An arginine on one of its helices is the most distinctive residue of this site on the ArsR-family transcriptional regulator from Methanothrix harundinacea. The binder is an antibody Fv, numbered sequentially along each chain. Every structure and binding effect here is a computer prediction, not a measurement.

Target: MSDPFRLAILQLLREGELCVCEIMTAFDKPQSSTSHHLSILKRASLVKERKDGKWSRYRLSEGAVIEMMNLARLLTGD

Starting design: VH: QVQLVQSGAEVKKPGASVKVSCKASGYTFIYLNFHWVRQAPGQGLEWIGEFIPINGKPNYNEKFKSKATMTVDTSTNTAYMELSSLRSEDTAVYYCASLPLFSPNLGDEYWGQGTLVTVSS VL: DIQMTQSPSSLSASVGDRVTITCSASSSVNYYYWYQQKPGKAPKLLIYDTSSLVSGVPSRFSGSGSGTDYTFTISSLQPEDIATYYCQQDYDERWTFGQGTKVEIK

In silico complex, binder last:
Amino acid sequence: MSDPFRLAILQLLREGELCVCEIMTAFDKPQSSTSHHLSILKRASLVKERKDGKWSRYRLSEGAVIEMMNLARLLTGD
Amino acid sequence: QVQLVQSGAEVKKPGASVKVSCKASGYTFIYLNFHWVRQAPGQGLEWIGEFIPINGKPNYNEKFKSKATMTVDTSTNTAYMELSSLRSEDTAVYYCASLPLFSPNLGDEYWGQGTLVTVSS
Amino acid sequence: DIQMTQSPSSLSASVGDRVTITCSASSSVNYYYWYQQKPGKAPKLLIYDTSSLVSGVPSRFSGSGSGTDYTFTISSLQPEDIATYYCQQDYDERWTFGQGTKVEIK
Repeated sequence: MSDPFRLAILQLLREGELCVCEIMTAFDKPQSSTSHHLSILKRASLVKERKDGKWSRYRLSEGAVIEMMNLARLLTGD
Repeated sequence: QVQLVQSGAEVKKPGASVKVSCKASGYTFIYLNFHWVRQAPGQGLEWIGEFIPINGKPNYNEKFKSKATMTVDTSTNTAYMELSSLRSEDTAVYYCASLPLFSPNLGDEYWGQGTLVTVSS
Repeated sequence: DIQMTQSPSSLSASVGDRVTITCSASSSVNYYYWYQQKPGKAPKLLIYDTSSLVSGVPSRFSGSGSGTDYTFTISSLQPEDIATYYCQQDYDERWTFGQGTKVEIK
């Protein structure tokens, strides 16, 4: 595993809001596992959820943009 | 990797308060989500709450909302849980546990060694 | 509130036996965690996301289940597996533990 999964989710969401279905397809992961990791990110205030019928949609929170800049600095410092 | 080291055992009288510390190392502190769990002698595990340093938000089990106060000090990489108005039924081992938000290994979870709090007359 | 019922509360088995512990929730949830706790020690996570083994956990440990009913299995009990085992779920921002199952060797 080259990148942590929850970090990879945040990187994917840099391109815009995605439904859970798109996220699980991008990583070839089950819906239940994908939704669990998204709930962890939501509890940390890094993503925002919007209900859209059957599927939830997720986008980066404003705070996540700042944290991803900090994470980029930490990763390059390794 | 991640290590959680808790403060030592405490003996308290009913009505007193205690503050248990949980010092973290081996990971960026604000990306460690903290849980507090207690275990009374001979009993099972009971969840007290979660503290999320990145947004500063505590989430308490309703049973403990008036008993426990969870905080962190990012300058010392330490999580705290204070218990107020101690009673004999608060006698337990208190654990901190932490889940790294961006661990490369899914399922990484780390536990402190536990802090025995004894409440007796 | 979600209530979790773990069964049995204790069991005694021989080395090499298959051991099965069940956990039932009062409402449907998708994620279970399984912990091992030895006397005087903190709990140790063995299984996350219902069936995924934590790195370094022996393959004799497994988990399965769906809906409200979940199962933890030790395929061939070893002496070092003497412990209390707990199911746990993380749902609606809360952790809920089962009451535990004490496993002993005959």

At the start, heavy-chain E50 and light-chain D90 form salt bridges with that arginine, target R43, while CDR-H3 reaches target R6 and the hydrophobic residues around it. The baseline is the best design so far.

## Trial 1: heavy-chain N55E, K57Q

In CDR-H2, N55 hydrogen-bonds to target S45 and the R43 backbone, while K57 grazes S45. Following these substitutions, predicted binding is sharply reduced, and no reliable pose emerges. Glutamate cannot donate hydrogen bonds as asparagine does, which may matter, although K57Q could contribute.

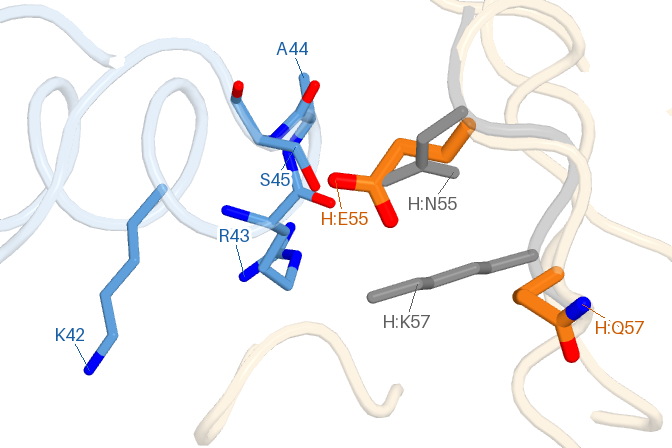
Heavy-chain N55E and K57Q overlaid on the earlier pose near target R43 and S45, with old side chains gray, new ones orange and target residues blue. Each close-up shows one of several predicted models, with close polar atoms joined by dashes; some don't hold up in repeat predictions, and the text doesn't count them.

## Trial 2: heavy-chain I52D, I54R

These CDR-H2 isoleucines cover target A44, with I52 also touching R43, and I54 touching L46 and E67. Swap in both charged residues and the Fv ends up a much weaker predicted binder. Its placement becomes uncertain, plausibly because charges suit the nonpolar A44 patch poorly.

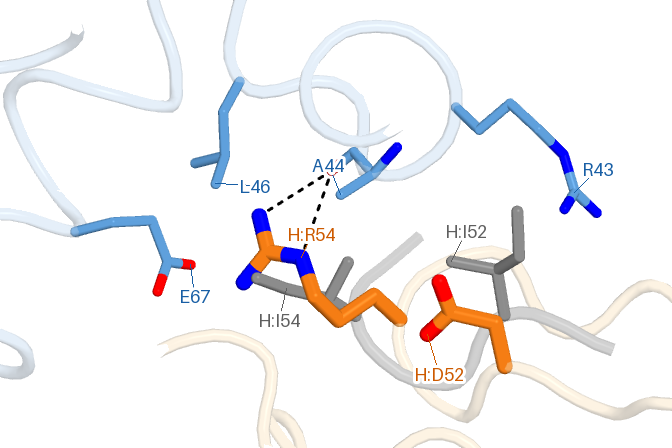
Heavy-chain I52D and I54R with target R43, A44, L46 and E67.

## Trial 3: heavy-chain Y31A, E50Q, I52V

Y31 in CDR-H1 hydrogen-bonds to target E67 and rests on L71, while E50 and I52 in CDR-H2 engage R43. The triple change badly hurts predicted binding and leaves no dependable pose. Losing the tyrosine and the salt bridge seems costly, but the effects cannot be separated.

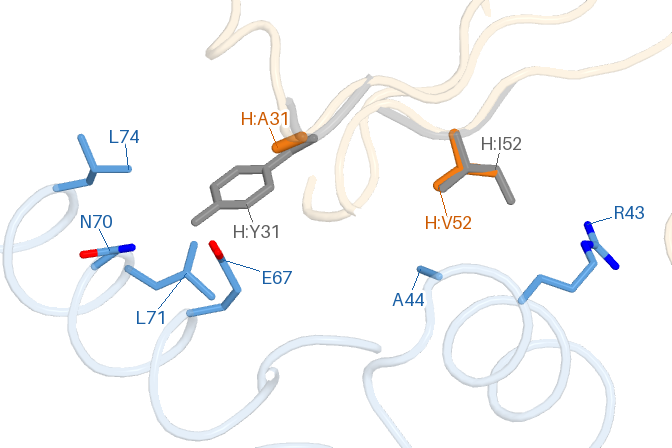
Heavy-chain Y31A and I52V overlaid on the earlier pose near target R43, A44, E67 and L71.

## Trial 4: light-chain N30D, D92N

N30 in CDR-L1 brushes target S32, and D92 in CDR-L3 has no lasting partner. Relative to the baseline, this pair seems to favor complex formation in the model, and both substitutions are kept.

Neither position gains a contact, so the cause is unclear. Elsewhere, heavy-chain Y31, F102 and L106 pick up target L74, L46 and F5, respectively.

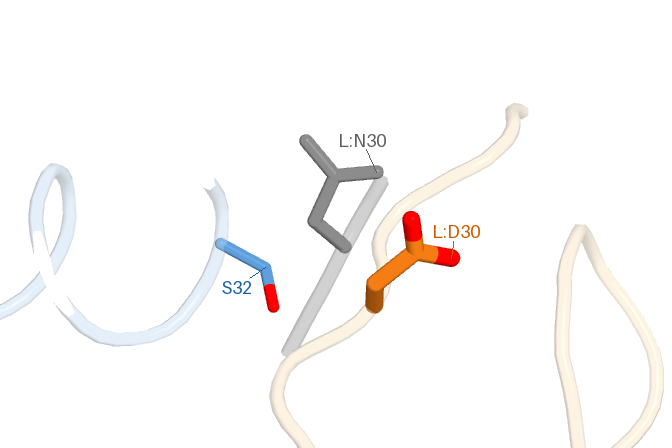
Light-chain N30D beside target S32.

## Trial 5: heavy-chain N55M, P104E

N55 makes its hydrogen bonds at target R43 and S45, while P104 in CDR-H3 skims P4. Once these substitutions are introduced, the Fv becomes a far weaker binder in the prediction.

M55 merely leans on target A44, E104 hydrogen-bonds to the F5 backbone, and the pose shifts. Both replacements of N55 remove its amide, suggesting that group matters, though neither was tested alone.

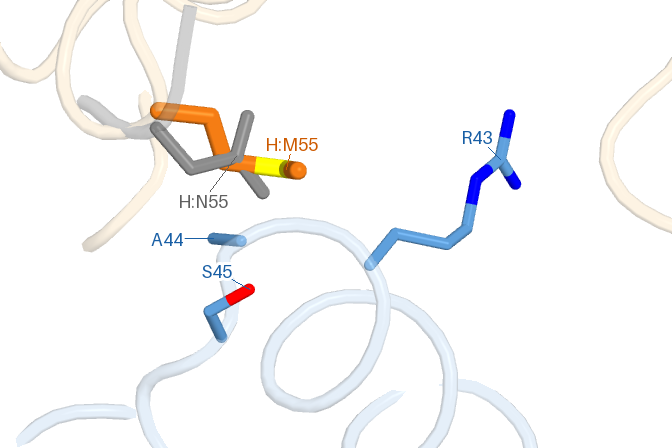
Heavy-chain N55M with target R43, A44 and S45.

## Trial 6: heavy-chain I30K, N33F

In CDR-H1, I30 lightly touches target E67, and N33 lightly touches I40. Seemingly, the variant's predicted affinity is about the same as the baseline's, so neither substitution is kept.

K30 forms a salt bridge with target E67, and F33 covers I40, R43 and A44. Losses elsewhere, including heavy-chain I52's contact with target A44, may offset these gains.

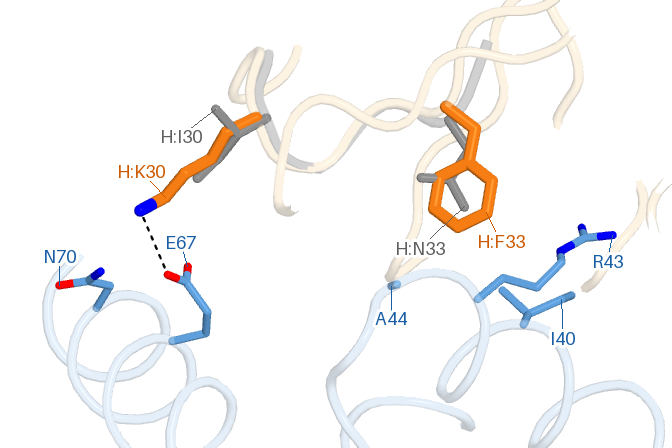
Heavy-chain I30K and N33F with target I40, R43, A44 and E67.

## Trial 7: heavy-chain I52V, F102V and light-chain E93G

Heavy-chain I52 sits on target R43 and A44, and light-chain E93 in CDR-L3 lies against R43. Heavy-chain F102 in CDR-H3 spans target P4, R6, L7, L10, L41, L46 and L71. Following all three substitutions, predicted binding is enhanced, giving a new baseline.

V102 rests on target L71 and L75, while V52 and G93 only graze the target. Heavy-chain Y31 gains a hydrogen bond to target N70, and light-chain N92 gains one to S39. Smaller side chains may let the Fv settle differently, but no single substitution can take the credit.

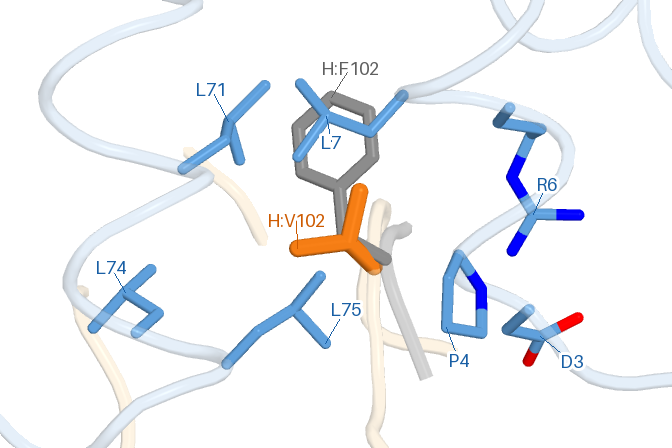
Heavy-chain F102V among target P4, R6, L7, L71 and L75.

## Trial 8: heavy-chain I54M and light-chain N92Y

Heavy-chain I54 touches target A44 and E67, and light-chain N92 hydrogen-bonds to S39. Swap in methionine and tyrosine, and predicted binding ends up much weaker, with no trustworthy pose. The flexible methionine may fit less snugly, or the bulky tyrosine may disrupt the S39 contact.

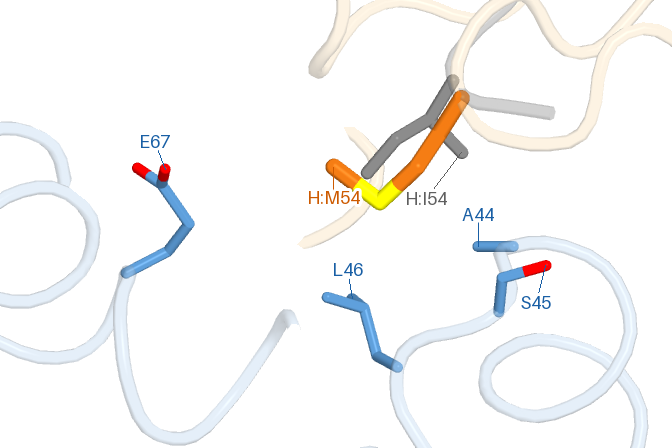
Heavy-chain I54M near target A44, L46 and E67.

## Trial 9: heavy-chain N105K and light-chain D49T

Heavy-chain N105 in CDR-H3 has no regular partner, while light-chain D49 in CDR-L2 hydrogen-bonds to target S33. This change hurts predicted binding severely.

K105 barely reaches target D3, and T49 loses contact. The missing S33 bond may be responsible, though the lysine could also be unwelcome.

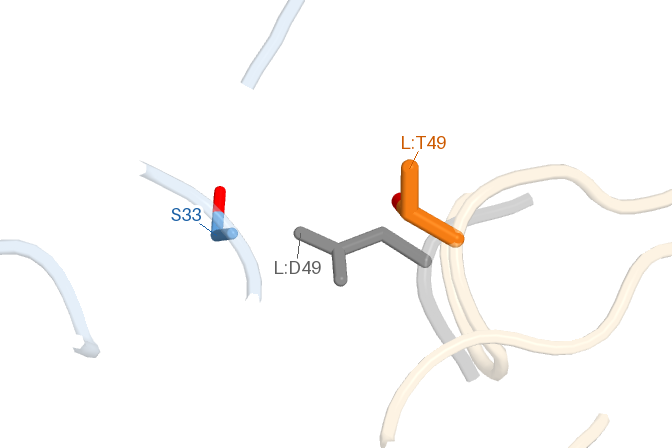
Light-chain D49T beside target S33.

## Trial 10: heavy-chain V52L, L101W, L106H

V52 skims target R43 and A44. In CDR-H3, L101 touches target A44 and hydrogen-bonds to R6 through its backbone, while L106 touches M1. Relative to the baseline, the trio seems to strongly disfavor complex formation in the model.

W101 keeps the backbone bond and spreads over target I40, R43 and A44. L52 grazes R43, and H106 meets P4. However, the pose shifts and heavy-chain Y31 loses both hydrogen bonds, suggesting that added bulk displaces the Fv.

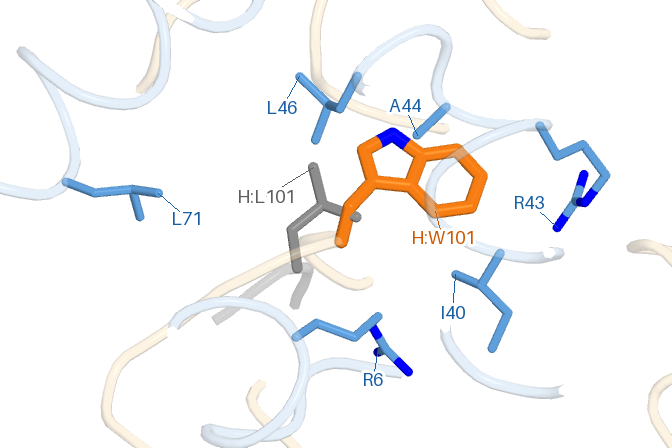
Heavy-chain L101W with target R6, I40, R43 and A44.

## Trial 11: heavy-chain N33D, G107R, D108A

N33 grazes target I40, while G107 and D108 in CDR-H3 make no persistent contacts. Once these substitutions are introduced, the Fv is expected to bind far more weakly.

R107 forms a salt bridge with target D3 but approaches the like-charged K29. A108 makes a backbone hydrogen bond with S2, and D33 brushes R43. Repulsion, a charge near I40, or lost packing on target L74 and L75 could outweigh the gains.

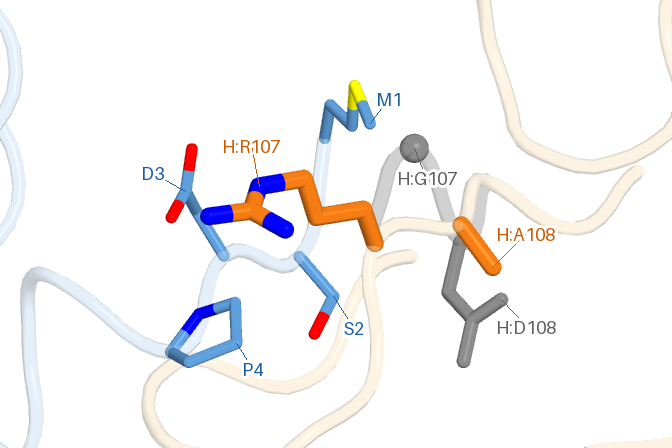
Heavy-chain G107R and D108A with target M1, S2, D3 and P4.

## Trial 12: heavy-chain T28S, E50R

T28 in CDR-H1 rests on target L74, and E50 pairs with R43. Seemingly, this variant's predicted affinity is far lower than the baseline's, and its pose is unresolved. Replacing attraction to R43 with repulsion is the likeliest cause, consistent with the neutral E50Q in trial 3, though neither was isolated.

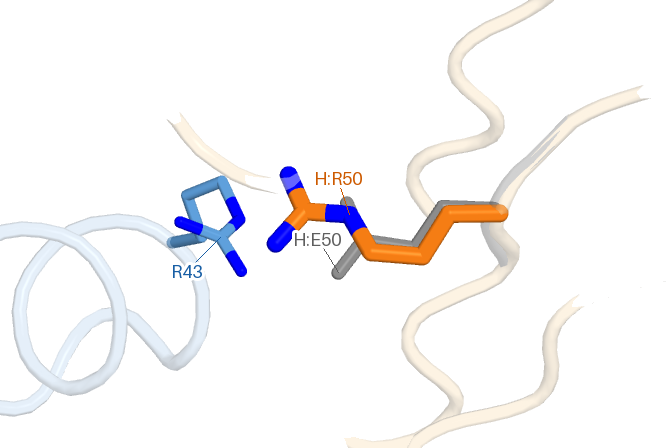
Heavy-chain E50R overlaid on the earlier pose beside target R43.

## Trial 13: heavy-chain N33F

N33 still makes only glancing contact with target I40. Following N33F alone, predicted binding is enhanced, and the substitution is carried forward.

The ring lies across target I40, R43 and A44, and a nonpolar side chain probably suits this patch better than an amide. Trial 6 may have differed because of I30K or its earlier baseline.

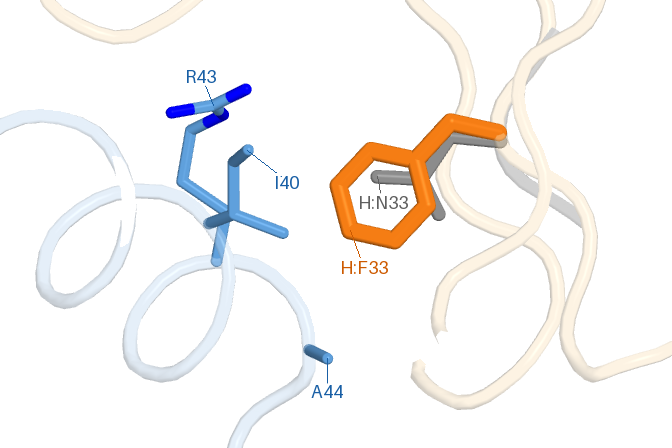
Heavy-chain N33F with target I40, R43 and A44.

## Trial 14: heavy-chain S103G

S103 in CDR-H3 brushes target P4 and L75. Swap in glycine and the Fv is predicted to bind much like the baseline, which stays.

G103 grazes the same residues, although heavy-chain P104 loses its packing on target L75. The serine hydroxyl apparently contributes little.

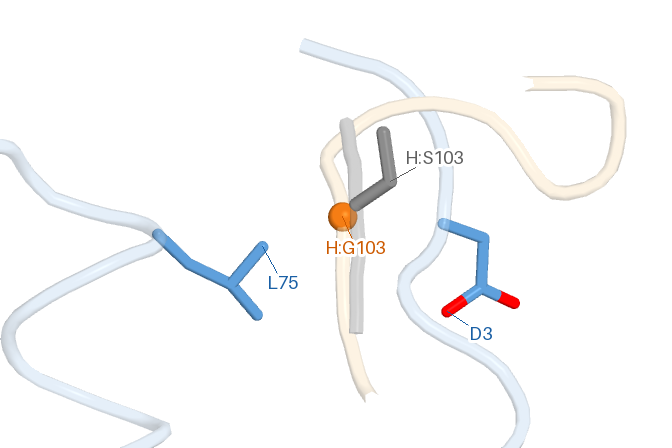
Heavy-chain S103G near target D3 and L75.

## Trial 15: heavy-chain F33V

F33 covers target I40, R43 and A44. The F33V change is roughly neutral for predicted binding, so phenylalanine stays.

V33 makes no consistent contact, but heavy-chain V52 now packs against target A44, perhaps compensating. Being nonpolar may matter more at position 33 than being aromatic.

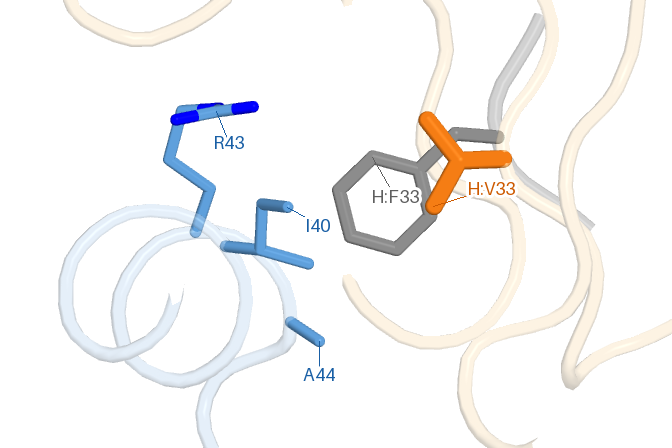
Heavy-chain F33V with target I40, R43 and A44.

## What this target wants

The best design comes from trial 13 and is predicted to bind far better than the start, with a confidently modelled interface. It carries heavy-chain N33F, I52V and F102V, plus light-chain N30D, D92N and E93G.

Final design: VH: QVQLVQSGAEVKKPGASVKVSCKASGYTFIYLFFHWVRQAPGQGLEWIGEFVPINGKPNYNEKFKSKATMTVDTSTNTAYMELSSLRSEDTAVYYCASLPLVSPNLGDEYWGQGTLVTVSS VL: DIQMTQSPSSLSASVGDRVTITCSASSSVDYYYWYQQKPGKAPKLLIYDTSSLVSGVPSRFSGSGSGTDYTFTISSLQPEDIATYYCQQDYNGRWTFGQGTKVEIK

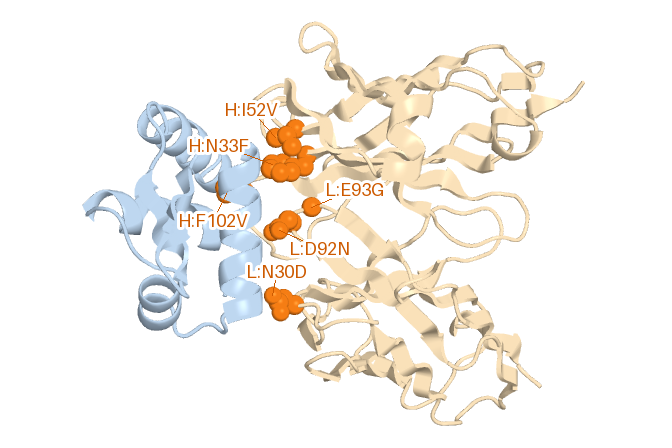
The final complex, with the target pale blue, the binder pale orange and side chains that differ from the start as orange spheres.

The predictions favor an acid at heavy-chain 50 facing target R43, an amide at 55 for S45 and the R43 backbone, and nonpolar residues at 33 and 54 around I40 and A44. Heavy-chain Y31 supplies hydrogen bonds to target E67 and N70 and a ring against L71 and L74.

In CDR-H3, the backbone of P100 and L101 holds target R6, and valine suffices at 102 against L71 and L75. Light-chain D49 and N92 provide compact hydrogen-bonding partners for target S33 and S39.

The predictions argue against a positive charge facing R43, charges over A44, and extra bulk around heavy-chain 52 and 101, although these lessons come from combined substitutions. They also give little reward for new salt bridges or broader packing when existing contacts are lost.